User: The target is an Rrf2 family transcriptional regulator from Buttiauxella.

Target sequence: MKISSKHDAATAILLALTDKPQTLTAISRVTCLSISYLEQLASDLRKAKLIVPHRGPGGGYTLSRPLSEITVADIFSAMDTGSQRKSSGLFAEIRRRVALVVLSDFSAGDKCNAEAQPCTK

Starting minibinder sequence: SSLARKRRLLKILKRSIRILRIARRQVDPDDDEYEEAKHLMRILRRFERILRRIIREEEDDDND

Co-folded model of the target and the binder:
Amino acid sequence: MKISSKHDAATAILLALTDKPQTLTAISRVTCLSISYLEQLASDLRKAKLIVPHRGPGGGYTLSRPLSEITVADIFSAMDTGSQRKSSGLFAEIRRRVALVVLSDFSAGDKCNAEAQPCTK
Amino acid sequence: SSLARKRRLLKILKRSIRILRIARRQVDPDDDEYEEAKHLMRILRRFERILRRIIREEEDDDND
């Protein structure tokens, strides 16, 4: 499977999530992605067991496990349904190295503020 | 420490982006690999932006 814009969008969604439920509206503000697109991506991420839905007041999505346990490879697998493309060349090497990136390196663990800039109100 | 690790990662991201940019110039724009490289670069630039912000904020805390 080729890496596409949805791989970047899924990365942005996971980096916006925490262990506290976030609504699609809240995720949309942080990622600048439409609610409709987020619904598609959330369905795929949920099927891949990367996020967990929560019903009721204050509901939304949480990460299924800490960002320290989620790699870019997990995102690629979630977005790459059924494809088993074998990689070669320089692009394939860099793709494999990016796949090893652990998302916790990009969380604001020591800072309270959002890791990505929210969209203007 | 944690800040040193983040600075090393930032250098790796910047180098990877530069390598991808140079290599993409040598690939036919109609090739699937060209578009894949474009999207991979987009992901790396997102990581770079986030990491630069985190590093800048940690440096500000350390200055005073």
């Amino acid at each position: 499977m080729k890496i596409s814009s949805k791989h970047d969008a899924a990365t942005a969604i996971l980096l916006a999530l925490t262990d506290k439920p976030q609504t699609l509206t809240a995720i949309s503000r942080v990622t600048c992605l439409s609610i409709s697109y987020l619904e598609q991506l959330a369905s795929d991420l949920r099927k891949a067991k990367l996020i967990v839905p929560h019903r009721g007041p204050g509901g939304g999505y949480t990460l299924s496990r800490p960002l320290s346990e989620i790699t870019v490879a997990d995102i690629f697998s979630a977005m790459d349904t059924g494809s088993q493309r074998k990689s070669s060349g320089l692009f394939a090497e860099i793709r494999r190295r990016v796949a090893l990136v652990v998302l916790s390196d990009f969380s604001a663990g020591d800072k309270c503020n959002a890791e990505a800039q929210p969209c203007t109100k | 420490s944690s800040l040193a690790r983040k600075r090393r990662l930032l250098k790796i991201l910047k180098r990877s982006i530069r390598i991808l940019r140079i290599a993409r110039r040598q690939v036919d724009p109609d090739d699937d690999e060209y578009e894949e490289a474009k999207h991979l670069m987009r992901i790396l630039r997102r990581f770079e932006r986030i990491l630069r912000r985190i590093i800048r904020e940690e440096e500000d805390d350390d200055n005073d």

All structures and binding effects here are computed, and only experiments could confirm them.

What does L20F/L40V do to the binder?

Reply: Predicted affinity decreases sharply. Originally, binder Leu20 lies against target Phe91 and Ile94, and binder Leu40 against Ile94, Arg95 and Val98. The variant has no reliable placement, so crowding by phenylalanine or a gap left by valine is only a guess.

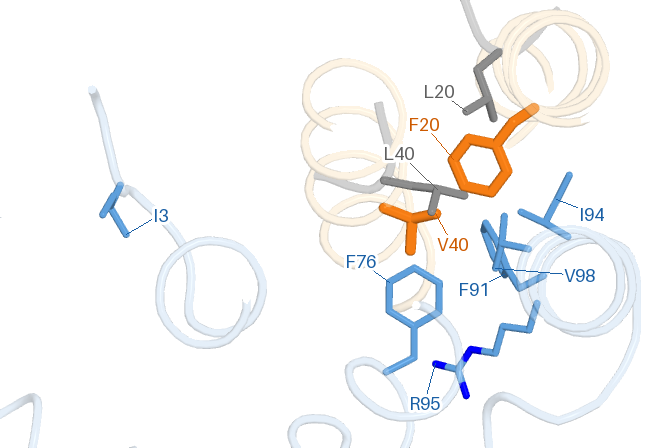
L40V and L20F near target Phe91, Ile94 and Val98, with old side chains gray, new ones orange and target residues blue. The close-ups each come from a single predicted structure, whose polar contacts are dashed; only those that persist from model to model count as bonds in the text.

User: How about I43H/E58R?

Reply: This is expected to hurt. Arg58 would remove a like-charge pairing with target Asp110, but polar His43 replaces an isoleucine nestled against target His7, Asp8 and Phe76. The modelled complex is too uncertain to show which matters.

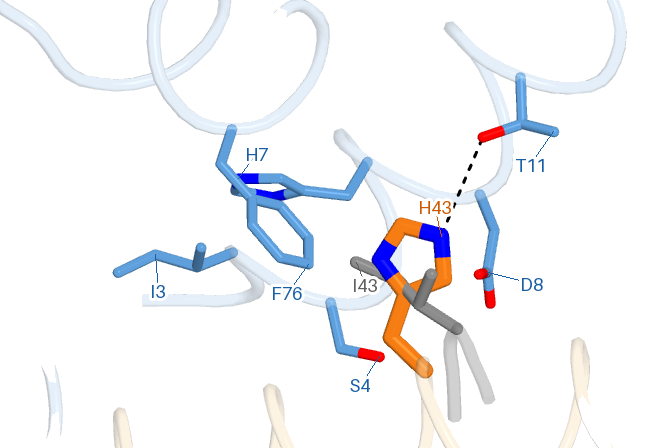
I43H beside target His7, Asp8 and Phe76.

User: And E36D/K38Y?

Reply: The predicted effect is strongly positive, making this the best design so far. Binder Glu36 touched target Lys2 and Ile3 and formed a salt bridge with Arg95. The shorter Asp36 keeps that bridge, adds one to Arg85 and hydrogen-bonds to the Ile3 backbone. Neither lysine nor tyrosine at 38 makes lasting contact here, so aspartate is the likelier contributor, though it is not isolated.

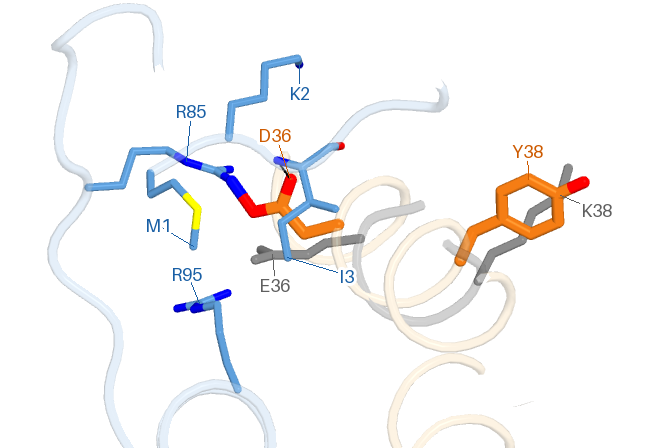
E36D and K38Y with target Ile3, Arg85 and Arg95.

User: What happens with E35D/H39N?

Reply: Predicted affinity hardly moves, and the pair is not kept. Binder position 35 only grazes target Ile3 either way. Asn39 gives up histidine's contact with target Ser5 but hydrogen-bonds to the Ile3 backbone, while binder Asp36 loses its bridge to Arg95. Gains and losses may cancel.

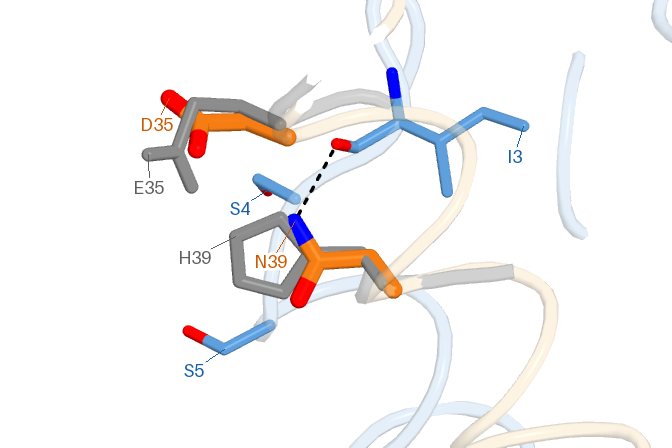
H39N and E35D near target Ile3, Ser4 and Ser5.

User: What about A23Y/I54V?

Reply: It is predicted to impair binding. Binder Tyr23 meets target Phe91, as alanine already did, while the smaller Val54 only brushes target Phe106 and Ser107, where isoleucine sat snugly. Reduced hydrophobic coverage there is a plausible cost.

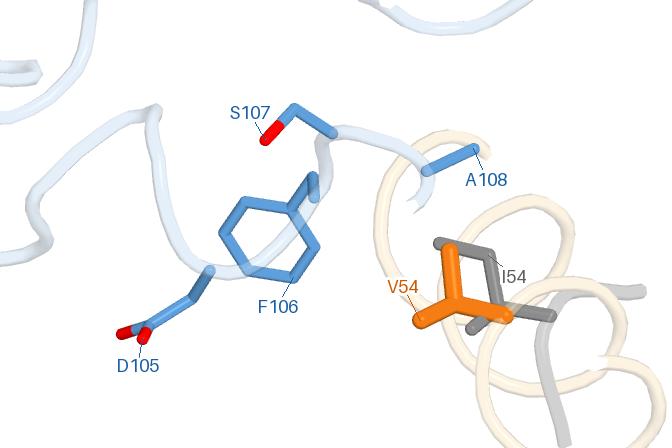
I54V beside target Phe106 and Ser107.

User: How does D36W/R46F fare?

Reply: The binder is much less likely to bind, by the model, which finds no dependable arrangement. Binder Asp36 paired with target Arg85 and Arg95, and binder Arg46 with target Asp8. Uncharged aromatic rings cannot replace those salt bridges, which probably contributes.

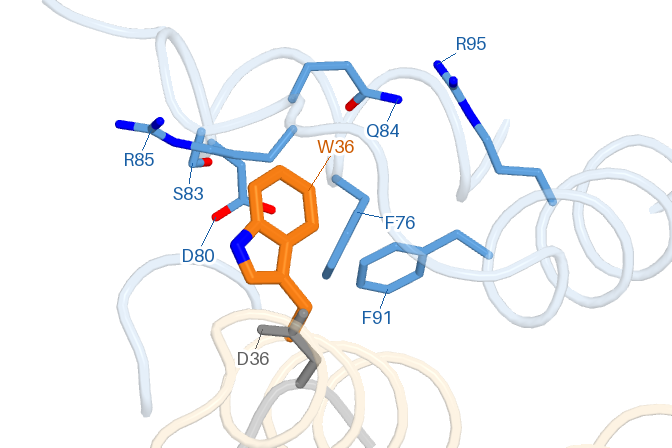
D36W near target Arg85, Phe91 and Arg95.

User: And A23G/I54M?

Reply: Predicted affinity increases, and this becomes the best design so far. Binder Gly23 retains just a glancing contact with target Phe91, while Met54 covers target Phe106 and Ser107 as isoleucine did. Flexible methionine may fit more comfortably, but the contacts do not explain the gain.

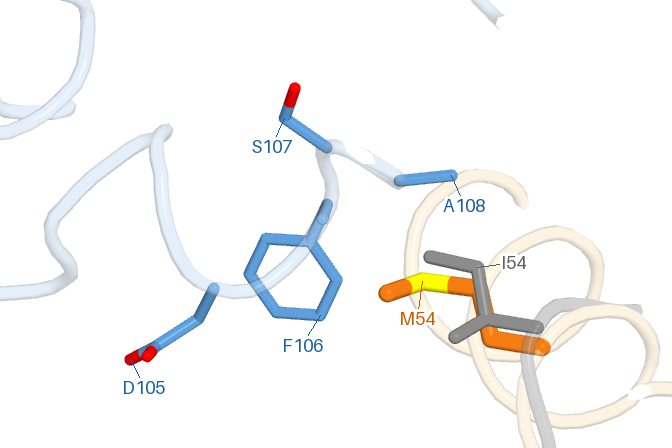
I54M beside target Phe106 and Ser107.

User: What does L20E/I43T/F47L do?

Reply: It is expected to hurt badly. Binder Phe47 reached target Thr11, Val72, Val101, Leu103 and Phe106; leucine keeps only Phe106. Glu20 loses target Ile94 and puts a charge beside Phe91. Thr43 trades contact with target His7 for Thr11, Phe76 and a hydrogen bond to the Asp8 backbone, apparently too little to offset the lost hydrophobic burial.

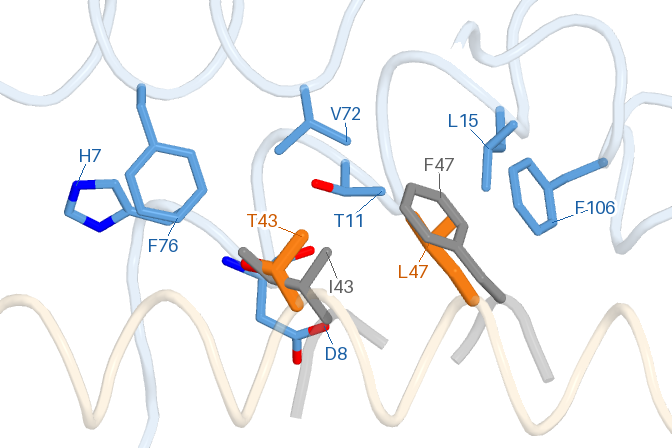
F47L and I43T among target Asp8, Thr11, Val72 and Phe106.

User: How about G23L/E33Y/D36I?

Reply: The predicted effect is strongly negative, and no trustworthy complex emerges. Ile36 cannot reproduce aspartate's salt bridge to target Arg95 or its hydrogen bond to Ile3. Leu23 and Tyr33 also add bulk at binder positions bordering target Phe91, so crowding is possible.

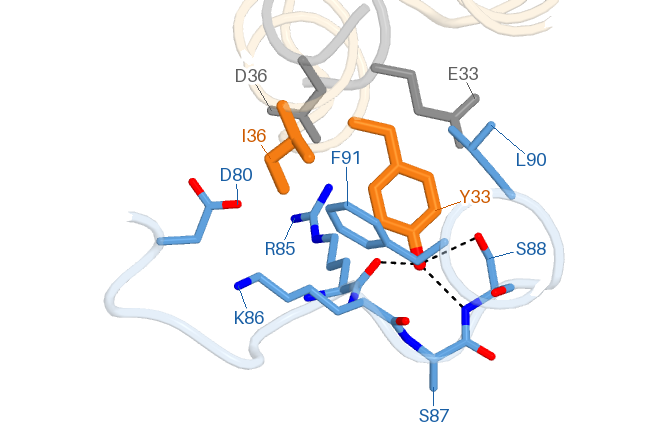
E33Y and D36I near target Arg85 and Phe91.

User: What about S16P/F47M/M54Y?

Reply: Predicted affinity decreases steeply. Binder Met47 holds target Val101 and Phe106 but loses phenylalanine's contacts with Thr11, Val72 and Leu103. Tyr54 leaves target Phe106 for a hydrogen bond to the Ala108 backbone, and binder Leu9 and Leu13 lose Phe106 too. Pro16 skims target Ile94 as serine did, but may distort the first helix.

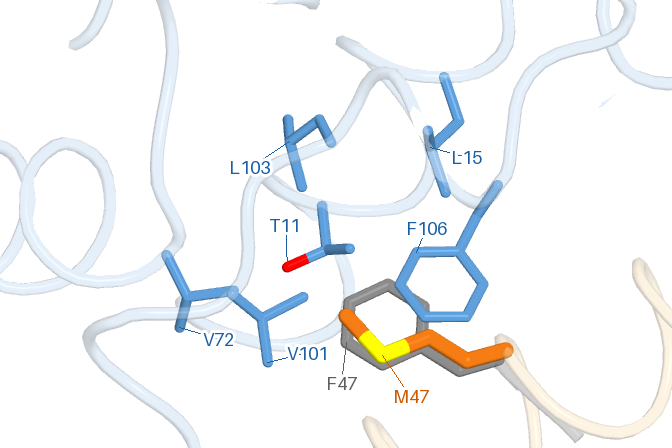
F47M among target Thr11, Val72, Val101 and Phe106.

User: And S16W/E33N/L40I?

Reply: This is predicted to improve binding and is carried forward. Where binder Ser16 only skimmed target Ile94, tryptophan spreads across Ile94, Arg97, Val98 and Val101. Ile40 keeps target Arg95 and Val98 while exchanging Ile3 for Phe76, and Asn33 stays against target Phe91. Binder Tyr38 takes over Asp36's hydrogen bond to the Ile3 backbone. Tryptophan's broad hydrophobic coverage is an appealing explanation, though the substitutions come together.

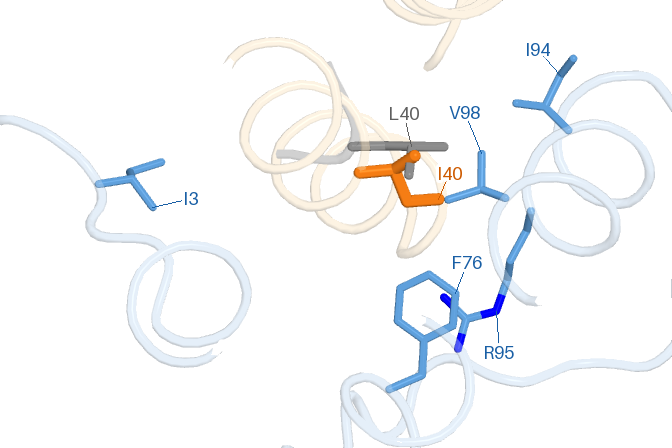
L40I beside target Phe76, Arg95 and Val98.

User: What happens with I19L/I55V/D60E?

Reply: Predicted binding is essentially unchanged, so the best design so far stands. Binder Leu19 touches target Leu90 and Ile94 just as isoleucine did, and positions 55 and 60 make no persistent contact before or after.

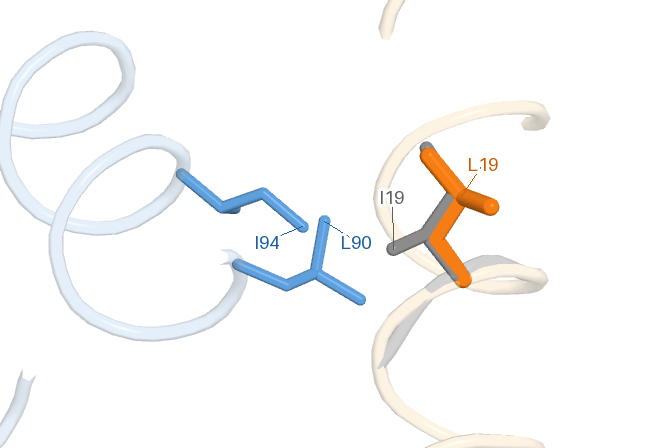
I19L against target Leu90 and Ile94.

User: How does L13E/I50V fare?

Reply: The binder is less likely to bind, by the model. Both positions still touch target Phe106, but Glu13 brings a charge to its nonpolar ring and Val50 offers less surface than isoleucine. Either could loosen the cluster around it.

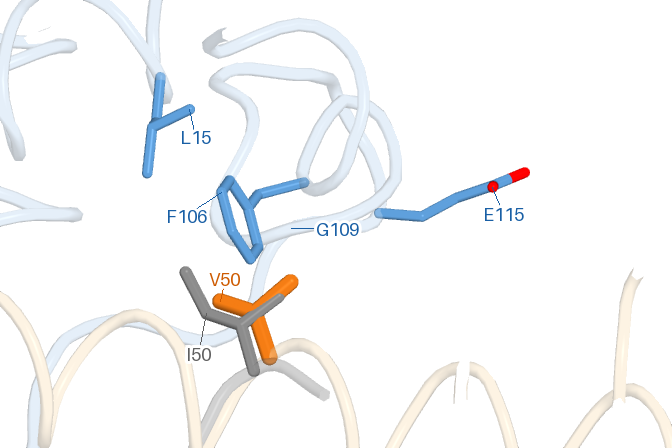
I50V near target Leu15 and Phe106.

User: What about G23K/R24A/D36Y?

Reply: The predicted effect is large and negative. Binder Lys23 presses against target Leu90 and Phe91, where glycine made little contact, and position 24 remains marginal. Tyr36 reaches target Phe76, Asp80 and Arg95, whereas aspartate by now only brushed Arg95. More contact evidently need not help: a charge on a hydrophobic patch or excess bulk at 36 may be responsible.

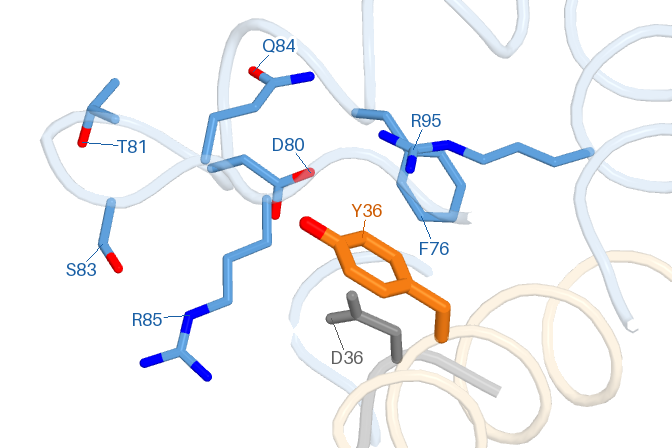
D36Y among target Phe76, Asp80 and Arg95.

User: And G23A/R52I?

Reply: The predicted effect is neutral, and neither substitution is kept. Binder Ala23 restores closer contact with target Phe91, while position 52 stays off the interface. Glycine and alanine both seem acceptable, hinting that Met54 mattered more in the A23G/I54M step.

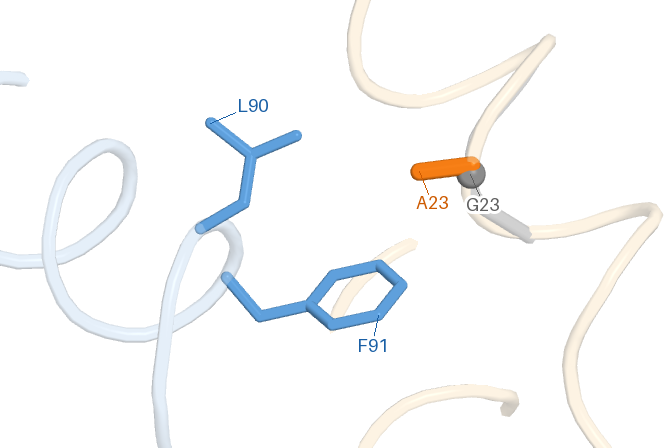
G23A beside target Leu90 and Phe91.

User: What does A37T/R42K/E57M do?

Reply: It is predicted to impair binding severely. Binder Lys42 still touches target Asp8 but loses arginine's salt bridge to it and the contact with Ser5. Thr37 meets target Phe91 as alanine did, and Met57 gains only a faint touch of target Cys112. The lost bridge is a plausible cause, as is a poorer fit of branched, polar threonine.

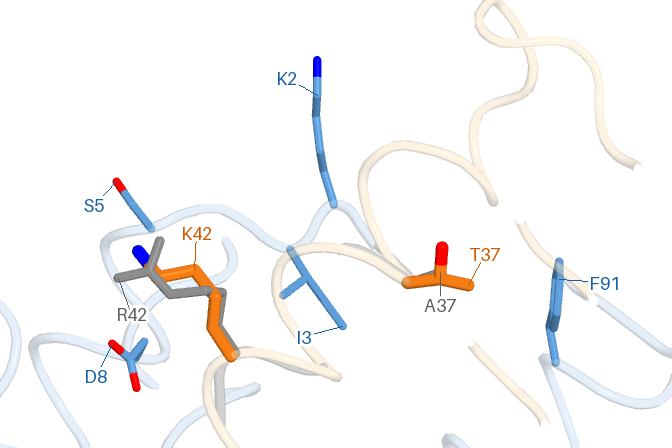
R42K and A37T with target Ser5, Asp8 and Phe91.

User: How about W16E/I50H?

Reply: Predicted affinity decreases greatly, and the model cannot place the binder with confidence. Glu16 removes the ring covering target Ile94, Val98 and Val101, and His50 replaces a hydrophobic partner of target Phe106. Both patches probably suit polar side chains poorly.

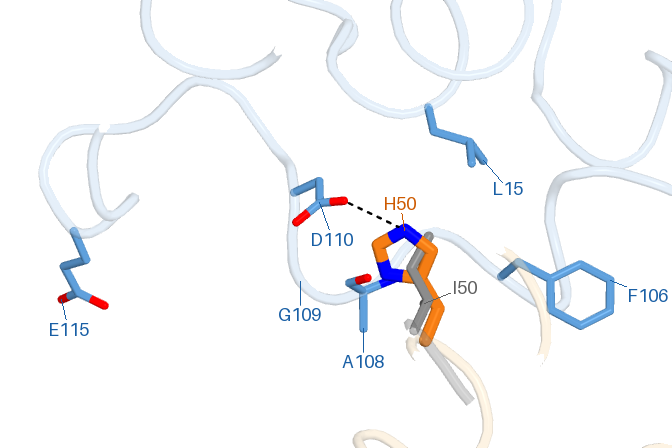
I50H near target Leu15 and Phe106.

User: Which design comes out best overall?

Reply: The one carrying S16W/A23G/E33N/E36D/K38Y/L40I/I54M. It has a confidently modelled interface and is predicted to bind far better than the starting design.

Final sequence: SSLARKRRLLKILKRWIRILRIGRRQVDPDDDNYEDAYHIMRILRRFERILRRMIREEEDDDND

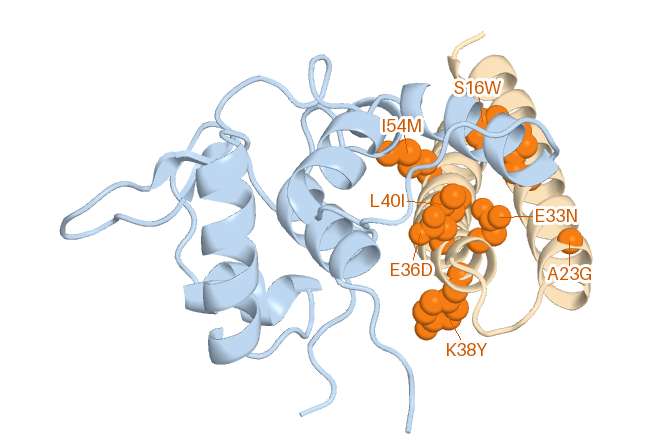
The final complex, with the target pale blue, the binder pale orange and side chains that differ from the start as orange spheres.

User: What does this target want from a binder?

Reply: The predictions favor broad hydrophobic coverage from both helices, though every step changes several residues, so individual preferences are inferences. Binder Phe47 reaches target Thr11, Val72, Val101 and Phe106, while Leu9, Leu13, Ile50, Leu51 and Met54 surround Phe106. Binder Trp16, Ile19, Leu20, Ile40 and Leu44 cover the target's stretch from Leu90 to Val101, with a large aromatic favored at 16 and either isoleucine or leucine at 19.

At the polar edge, the predictions favor binder arginines at 42 and 46 for target Asp8, a small acid at 36 near target Arg95, and hydrogen bonds from binder Tyr38 and His39 to target Ile3 and Ser5. Binder Arg5 also pairs with target Asp105.

The designs expected to bind less well suggest what to avoid in the binder: charged or polar replacements at 13, 20, 43 and 50, glutamate or proline at 16, loss of the ring at 47, bulky uncharged residues at 36, and anything much larger than alanine at 23.